# Mutations in an antibody Fv modelled against a phosphopantetheine-binding protein

The target is a phosphopantetheine-binding protein from Actinomycetes.

Target sequence: MDISPPPTEHELRAVIAPALGIEPALIEPDANLVLLGLSSLEIMRLVSRWRKARVPVQFDELVAAPTLNGWLAHFASLAPAVPGDAGAV

Starting Fv, numbered sequentially along each chain: VH: EVQLVQSGAEVKKPGASVKVSCKASGYSDRAHIDHWVRQAPGQGLEWIGGIRTKVGWTFYRRKFQGRVTMTADTSTSTVYMELSSLRSEDTAVYYCARLVLWWPEQPVYWGQGTLVTVSS VL: DVQVTQSPSSLSASVGDRVTITCRSSQSDLDIIAYWYLSWYLHKPGKAPQLLIYEVSKRASGVPDRFSGSGSGTDFTLTISSLQPEDFATYYCQQQYKGGQTFGQGTKVEIK

A model of the two together, with the target as the first chain:
Amino acid sequence: MDISPPPTEHELRAVIAPALGIEPALIEPDANLVLLGLSSLEIMRLVSRWRKARVPVQFDELVAAPTLNGWLAHFASLAPAVPGDAGAV
Amino acid sequence: EVQLVQSGAEVKKPGASVKVSCKASGYSDRAHIDHWVRQAPGQGLEWIGGIRTKVGWTFYRRKFQGRVTMTADTSTSTVYMELSSLRSEDTAVYYCARLVLWWPEQPVYWGQGTLVTVSS
Amino acid sequence: DVQVTQSPSSLSASVGDRVTITCRSSQSDLDIIAYWYLSWYLHKPGKAPQLLIYEVSKRASGVPDRFSGSGSGTDFTLTISSLQPEDFATYYCQQQYKGGQTFGQGTKVEIK
Repeated sequence: MDISPPPTEHELRAVIAPALGIEPALIEPDANLVLLGLSSLEIMRLVSRWRKARVPVQFDELVAAPTLNGWLAHFASLAPAVPGDAGAV
Repeated sequence: EVQLVQSGAEVKKPGASVKVSCKASGYSDRAHIDHWVRQAPGQGLEWIGGIRTKVGWTFYRRKFQGRVTMTADTSTSTVYMELSSLRSEDTAVYYCARLVLWWPEQPVYWGQGTLVTVSS
Repeated sequence: DVQVTQSPSSLSASVGDRVTITCRSSQSDLDIIAYWYLSWYLHKPGKAPQLLIYEVSKRASGVPDRFSGSGSGTDFTLTISSLQPEDFATYYCQQQYKGGQTFGQGTKVEIK
């Protein structure tokens, strides 16, 4: 039951930018990625890639908050923060 | 609180070109797409295309491909739509509309419209 | 290519009536989240279009609560719960997809 570390902001920009055809640095962190042109097929492909890499990303969470910041928040929530509450140090 | 002010009405002959301007005021540095929409007499609203002003990237409806050019002048906060090879069915009111890409809201601002008349 | 079909083309109503306008957004290549970016506009002659509803059901700023939107899949509805004199206009649904837009053909709401 191995969970890989989620992507960093730099890594997210690198995978999203080709789908939008824009330089990674030009993606504003609160811009609506779907209105910028990101399709559900492209999001599903990313979800499939991340799940194959053992990052348990949820498609519904990505489309509910479709921004870089929203995706980073979802990825942050995937950390195994609660298996026995061991991080409470 | 963005206001879009368009250039004045135009009368053109078939085969000519028209260039309509849309100047933004009420500063916003948010990401946006500037769209152009027209309404011919007795017809509905028709999307022409849009431009992502910061990167100069354009998308045109297929019907207008090859006849429309959208450009931006960031120093004057003005976008332009040029339509060439005009026909009588291009007679319409042309609107610019700014779609601000700031989630979770979707602000949109419209210009006042520009009447373009194509007649012999 | 996205196609958007609106009905009815026109209707007559009185002040105080409940009005329902429907819109179908259909295209085999339209992906599922694109349907979430359906908007409704009000348009009067000589005025710029006015956004009423975005993202299916969200009211734009300053839009009265008598306007509501609903829908799922390919079928969407604008409802005016109690028609007011200022609501006589033409209404358009609008689908956004991959940076582009498609408008329905419009519904003219006329005074009976």

All structures and outcomes described here come from computed predictions, not from measurements.

## Heavy-chain p.Ala31Leu

The first candidate enlarges heavy-chain Ala31, a CDR-H1 residue that rests against target Glu28 and hydrogen-bonds to it through its backbone. Predicted binding is greatly improved, and the candidate becomes the running best. Leucine keeps the backbone bond and reaches target Leu36, which suggests a gain from burying nonpolar surface. Elsewhere, heavy-chain Arg52 gains a hydrogen bond to the backbone of target Leu20, and light-chain Ile32 meets target Met44.

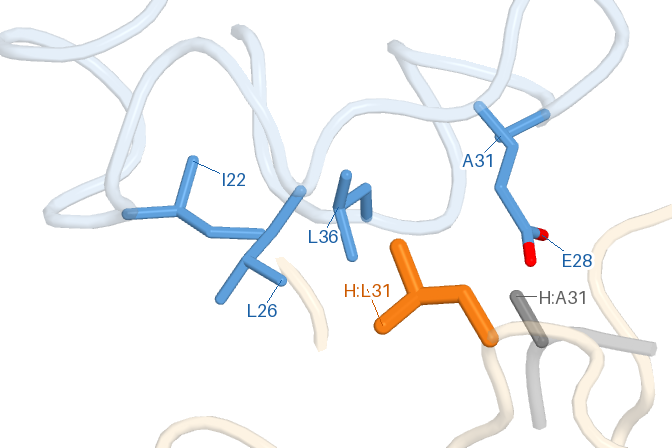
Heavy-chain p.Ala31Leu, with the old side chain gray, the new one orange, and target residues including Glu28 and Leu36 blue. The close-ups each come from a single predicted structure, whose polar contacts are dashed; only those that persist from model to model count as bonds in the text.

## Heavy-chain p.Leu31Met

Methionine replaces the new leucine, which contacts target Leu36 and bonds to Glu28. Predicted binding is essentially unchanged, so leucine stays. Methionine preserves the backbone bond and lies against both target residues. A flexible hydrophobic side chain apparently serves as well as a branched one of similar size.

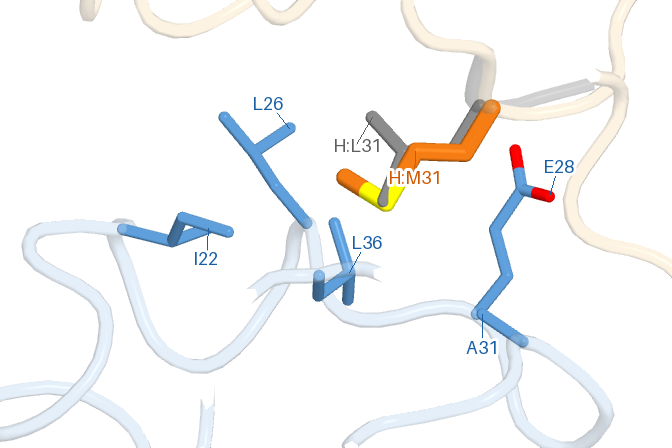
Heavy-chain p.Leu31Met beside target Ile22, Glu28 and Leu36.

## Heavy-chain p.Arg30Gln

Heavy-chain Arg30 in CDR-H1, here changed to glutamine, forms a salt bridge with target Asp30. The mutation sharply reduces predicted binding and is discarded. Glutamine only grazes target Glu28. It is polar but shorter and uncharged, so the lost ion pair is the likely cause.

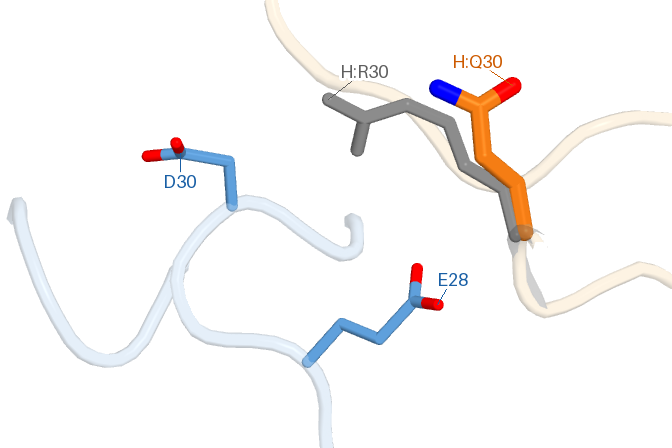
Heavy-chain p.Arg30Gln with target Glu28 and Asp30.

## Heavy-chain p.Leu31Asp

This candidate puts aspartate where heavy-chain Leu31 meets target Leu36 and Glu28. Predicted binding is greatly reduced, and leucine is retained. The backbone bond survives, but the Leu36 contact disappears and a negative charge now sits close to Glu28; both changes probably contribute. Heavy-chain Arg52 also loses its bonds to the target backbone, and heavy-chain Trp103 leaves target Asn32.

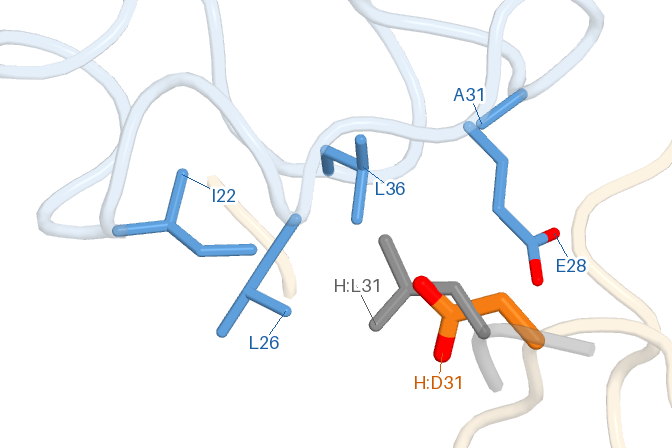
Heavy-chain p.Leu31Asp among target Leu26, Glu28 and Leu36.

## Heavy-chain p.Arg52Lys + p.Gln106His

Lysine replaces heavy-chain Arg52 in CDR-H2, which hydrogen-bonds to the backbone of target Leu20 and Leu36. Histidine replaces heavy-chain Gln106 in CDR-H3, which touches target Leu35. Together they leave predicted binding about the same, and neither is kept.

Lysine makes both bonds and leans on target Ile22 and Leu36, while histidine maintains the Leu35 contact, so each seems to take over its predecessor's role. Heavy-chain Leu101 gains a backbone bond with target Asn32, and light-chain Ile32 parts from target Met44.

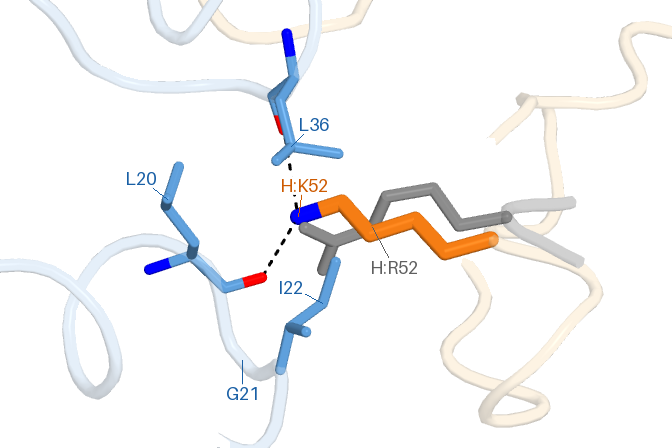
Heavy-chain p.Arg52Lys with target Leu20, Gly21, Ile22 and Leu36.

## Heavy-chain p.Thr53Ser

Heavy-chain Thr53, a CDR-H2 residue without a stable target contact, becomes serine. No appreciable change in predicted binding follows, and the running best stands. Serine likewise stays clear of the target, so the missing methyl group presumably matters little.

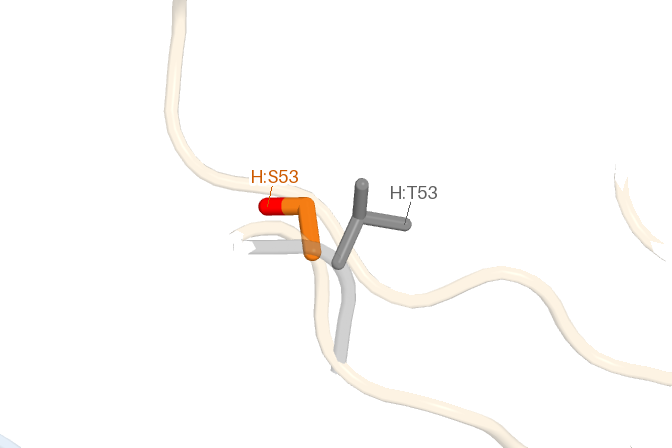
Heavy-chain p.Thr53Ser, with no target residue near enough to be drawn.

## Heavy-chain p.Arg52Ile + p.Pro107His

Heavy-chain Arg52, bonded to the backbone of target Leu20 and Leu36, now becomes isoleucine. Heavy-chain Pro107 in CDR-H3, which has no consistent target contact, becomes histidine. Predicted binding is effectively unchanged, and the pair is set aside.

Isoleucine merely brushes Leu36, and histidine finds no partner. Heavy-chain Gln106 and light-chain Asp31 and Ile32 also lose some packing. The contacts do not explain why these losses cost so little, although the arginine's bonds appear dispensable in this combination.

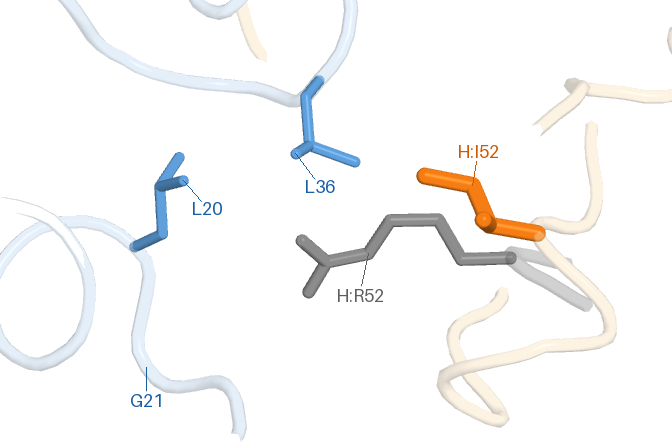
Heavy-chain p.Arg52Ile near target Leu20, Gly21 and Leu36.

## Light-chain p.Ile33Pro + p.Glu55Lys

Proline replaces light-chain Ile33 in CDR-L1, which nestles among target Val34, Ser40, Phe59 and Val63. Lysine replaces light-chain Glu55 in CDR-L2, which skims target Asn32. Predicted binding is strongly reduced, and both mutations are dropped.

Proline retains only a faint contact with Val63, and lysine makes no lasting one. Light-chain Asp31 loses its hydrogen bonds to target Ser40, and new contacts elsewhere, including light-chain Ile32 with target Val34, do not compensate. Proline plausibly vacates a hydrophobic patch and distorts the loop, but its effect cannot be separated from that of the charge reversal.

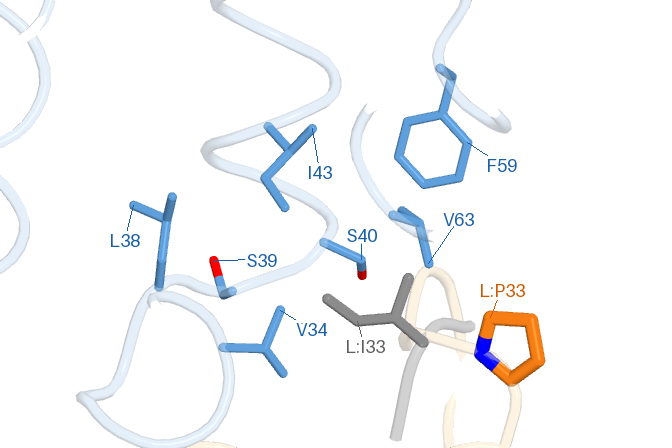
Light-chain p.Ile33Pro facing target Val34, Ser40, Phe59 and Val63.

## Heavy-chain p.Leu31Arg

Arginine takes the place of heavy-chain Leu31, the partner of target Leu36 and Glu28. The result is a large reduction in predicted binding, so leucine remains. The complex cannot be modelled reliably, leaving no contacts to interpret. A long, charged side chain may suit this partly nonpolar site poorly, even with a glutamate nearby.

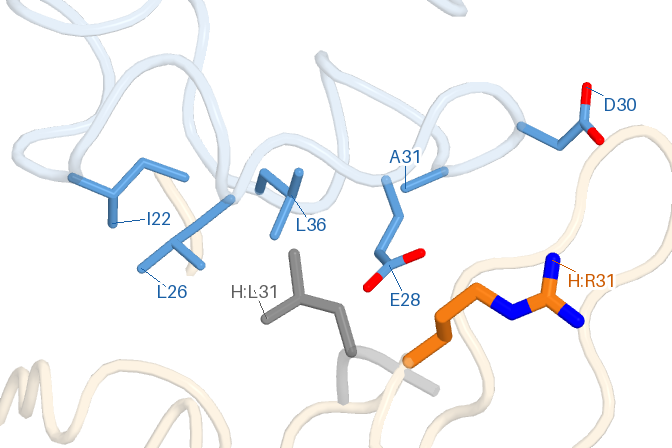
Heavy-chain p.Leu31Arg with target Glu28, Asp30 and Leu36.

## Light-chain p.Trp36Ile

Light-chain Trp36, a framework residue lying against target Val63, is exchanged for isoleucine. Predicted binding holds roughly level, and tryptophan stays. Isoleucine scarcely reaches Val63; light-chain Ile32 gains contact with target Ser40, while heavy-chain Arg52 loses its bond to target Leu36. The large aromatic ring seems to add little here.

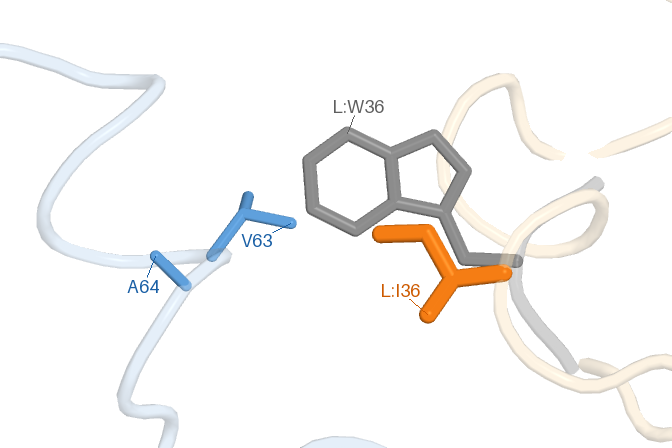
Light-chain p.Trp36Ile beside target Val63 and Ala64.

## Light-chain p.Asp31Gly

Glycine replaces light-chain Asp31 in CDR-L1, which contacts target Ser39 and Ser40 and hydrogen-bonds to both the backbone and side chain of Ser40. Predicted binding is reduced, and the mutation is not adopted. Only a glancing contact with Ser40 remains, and light-chain Ile32 and Ile33 lose target Met44 and Phe59, respectively. A carboxylate is well suited to accepting hydrogen bonds at the start of a helix, and here it probably also steadies the neighbouring isoleucines.

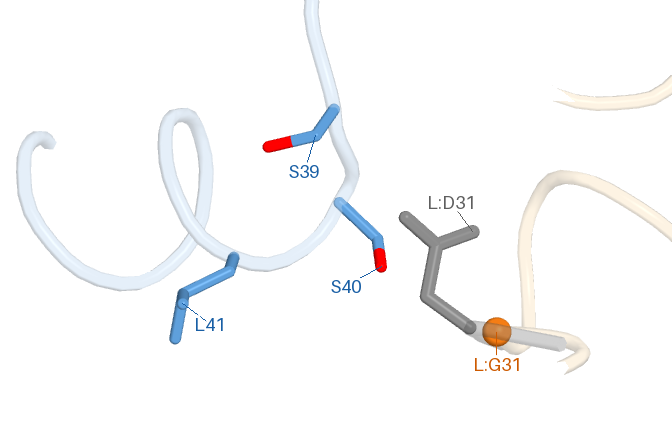
Light-chain p.Asp31Gly with target Ser39, Ser40 and Leu41.

## Heavy-chain p.Leu101Val

In CDR-H3, heavy-chain Leu101 sits against target Leu35 and Leu36. Shortening it to valine leaves predicted binding much as it was, and the running best keeps leucine. Valine gives up Leu35 but touches target Ala31, Asn32 and Leu36, apparently an even trade.

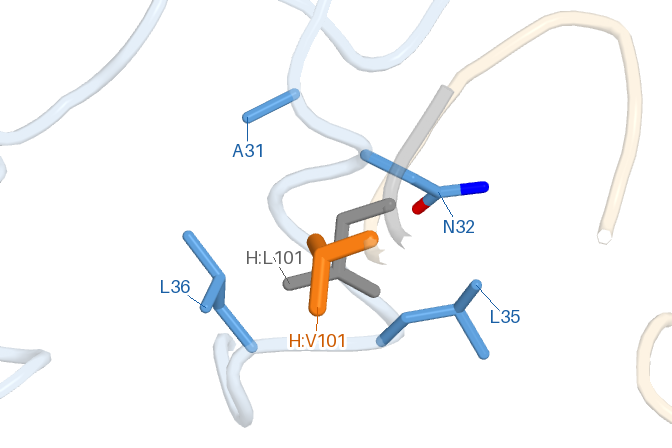
Heavy-chain p.Leu101Val among target Ala31, Asn32, Leu35 and Leu36.

## Heavy-chain p.Leu31Ser

Serine is substituted for heavy-chain Leu31, which reaches target Leu36 while its backbone bonds to Glu28. Predicted binding is far lower, and the candidate is rejected. Serine adds a hydrogen bond to Glu28 but misses Leu36, and heavy-chain Trp103 loses target Asn32. The extra polar bond seems a poor exchange for hydrophobic contact: alanine, aspartate and serine all miss Leu36 and rank well below leucine and methionine.

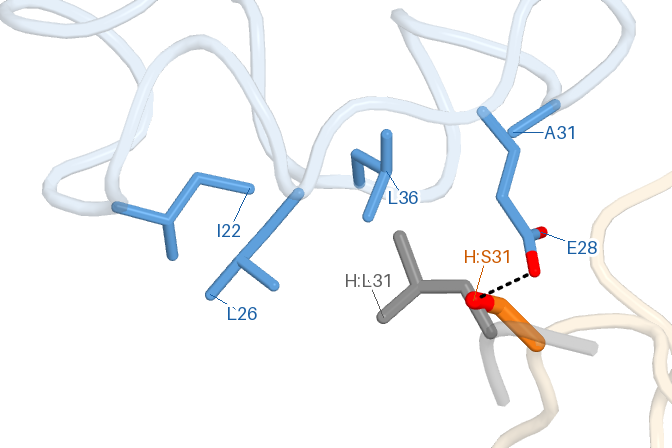
Heavy-chain p.Leu31Ser near target Ile22, Glu28 and Leu36.

## Light-chain p.Gly99Leu

Light-chain Gly99 in CDR-L3, in marginal contact with target Leu35 and Gly37, becomes leucine. This improves predicted binding, and the mutation joins heavy-chain p.Ala31Leu in the running best. The new side chain settles against target Leu36 and Gly37, probably filling space that glycine leaves empty beside a nonpolar surface.

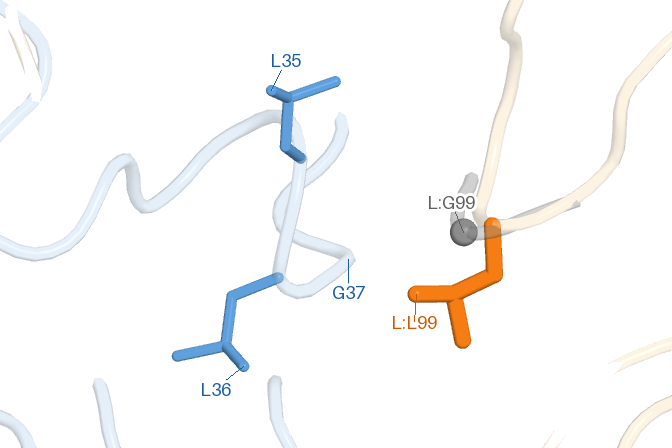
Light-chain p.Gly99Leu with target Leu35, Leu36 and Gly37.

## Light-chain p.Trp36Lys

Lysine replaces light-chain Trp36 at its contact with target Val63. Relative to the updated running best, predicted binding is about unchanged, and lysine is not carried forward. It hydrogen-bonds to the backbone of Val63, perhaps offsetting the lost ring contact. Since isoleucine is also tolerated, the position may simply demand little.

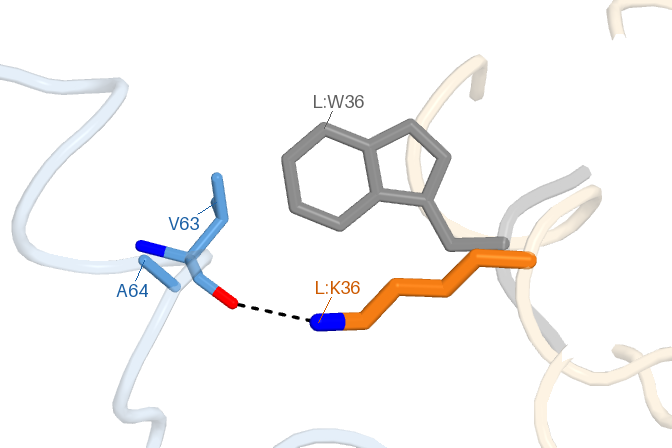
Light-chain p.Trp36Lys next to target Val63 and Ala64.

## Light-chain p.Tyr37Ser

Light-chain Tyr37, in the framework, hydrogen-bonds to target Asn32 and covers target Val34 and Leu35. With serine in its place, predicted binding is severely reduced, so tyrosine is kept. Serine makes only slight contact with Val34, while heavy-chain Leu31 and light-chain Ile33 lose packing against target Glu28 and Phe59, respectively. The ring probably matters both as a nonpolar surface and as a spacer that brings the hydroxyl within reach of the target.

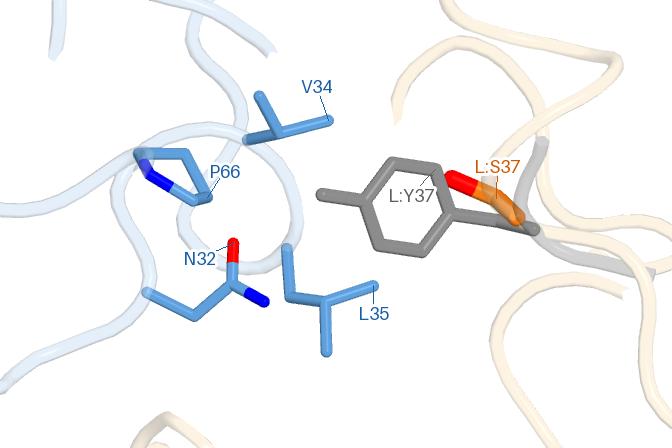
Light-chain p.Tyr37Ser with target Asn32, Val34, Leu35 and Pro66.

## Heavy-chain p.Arg30Glu

In the running best, heavy-chain Arg30 forms salt bridges with both target Glu28 and Asp30. Changing it to glutamate greatly reduces predicted binding, and arginine stays. Glutamate holds no stable contact, and heavy-chain Leu31 and Arg52 lose their hydrogen bonds to the target. A new salt bridge from heavy-chain Lys54 to Glu28 does not make up the difference. Together with the glutamine result, this suggests that the acidic loop favors a positive charge at this position.

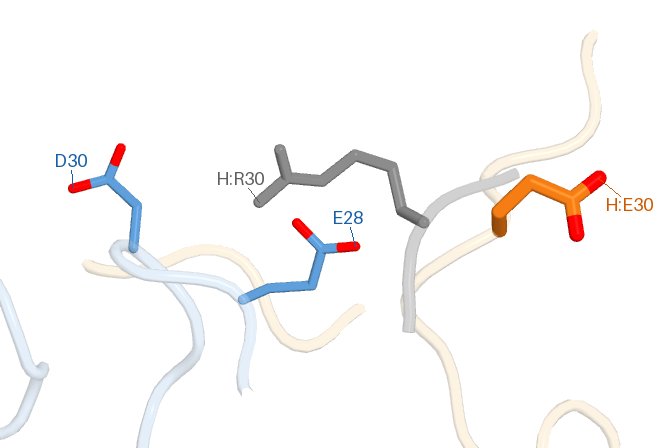
Heavy-chain p.Arg30Glu opposite target Glu28 and Asp30.

## Heavy-chain p.Trp57Lys + p.Trp102Val

Lysine replaces heavy-chain Trp57 in CDR-H2, which lies on target Leu20 and Gly21. Valine replaces heavy-chain Trp102 in CDR-H3, which just reaches target Asp30. Predicted binding is improved, and both mutations enter the running best.

Lysine has no persistent target contact, whereas valine fits against Asp30. The smaller residue may let CDR-H3 sit closer, and lysine may complement the target's acidic residues from a distance. Neither mutation is tested alone, so the gain belongs to the pair.

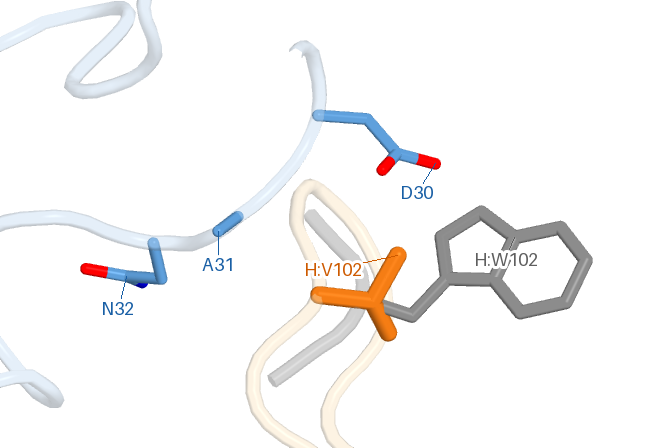
Heavy-chain p.Trp102Val with target Asp30, Ala31 and Asn32.

## Heavy-chain p.Ala31Leu + p.Trp57Lys + p.Trp102Val with light-chain p.Gly99Leu

The best design overall carries these four mutations, and its predicted binding is greatly improved over that of the starting Fv.

Final sequence: VH: EVQLVQSGAEVKKPGASVKVSCKASGYSDRLHIDHWVRQAPGQGLEWIGGIRTKVGKTFYRRKFQGRVTMTADTSTSTVYMELSSLRSEDTAVYYCARLVLVWPEQPVYWGQGTLVTVSS VL: DVQVTQSPSSLSASVGDRVTITCRSSQSDLDIIAYWYLSWYLHKPGKAPQLLIYEVSKRASGVPDRFSGSGSGTDFTLTISSLQPEDFATYYCQQQYKLGQTFGQGTKVEIK

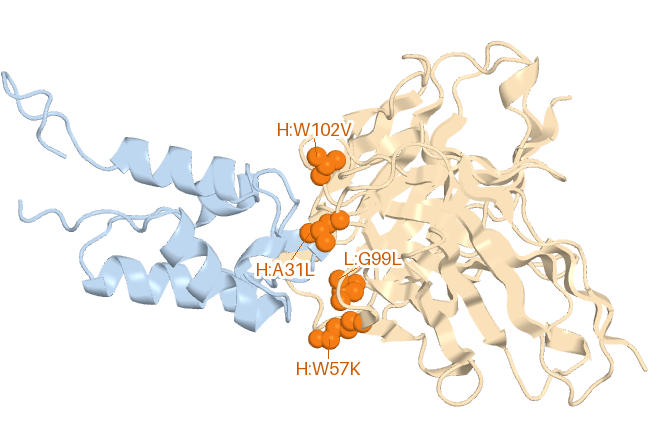
The whole final complex, with the target pale blue, the binder pale orange, and side chains that differ from the start as orange spheres.

Against this target, the predictions favor hydrophobic cover for the helical stretch from Val34 to Leu36. That means leucine or methionine at heavy-chain position 31, leucine or valine at heavy-chain 101, tyrosine at light-chain 37 and leucine at light-chain 99. Light-chain Ile33 extends this cover to target Phe59 and Val63, although it is mutated only as part of a pair. Heavy-chain Trp103 lies against target Asn32 and Ala65 to Thr67 in the confidently modelled final complex, but its importance is untested.

The favored polar anchors are arginine at heavy-chain 30, facing target Glu28 and Asp30, and aspartate at light-chain 31, bonding to target Ser40. Heavy-chain positions 52 and 53 and light-chain 36 tolerate the substitutions tried, while lysine and valine are jointly preferred to tryptophans at heavy-chain 57 and 102.

The changes to avoid, according to the predictions, are neutralizing or reversing the charge of heavy-chain Arg30, placing a small or charged residue at heavy-chain 31, cutting back light-chain Asp31 or Tyr37, and combining proline at light-chain 33 with lysine at light-chain 55.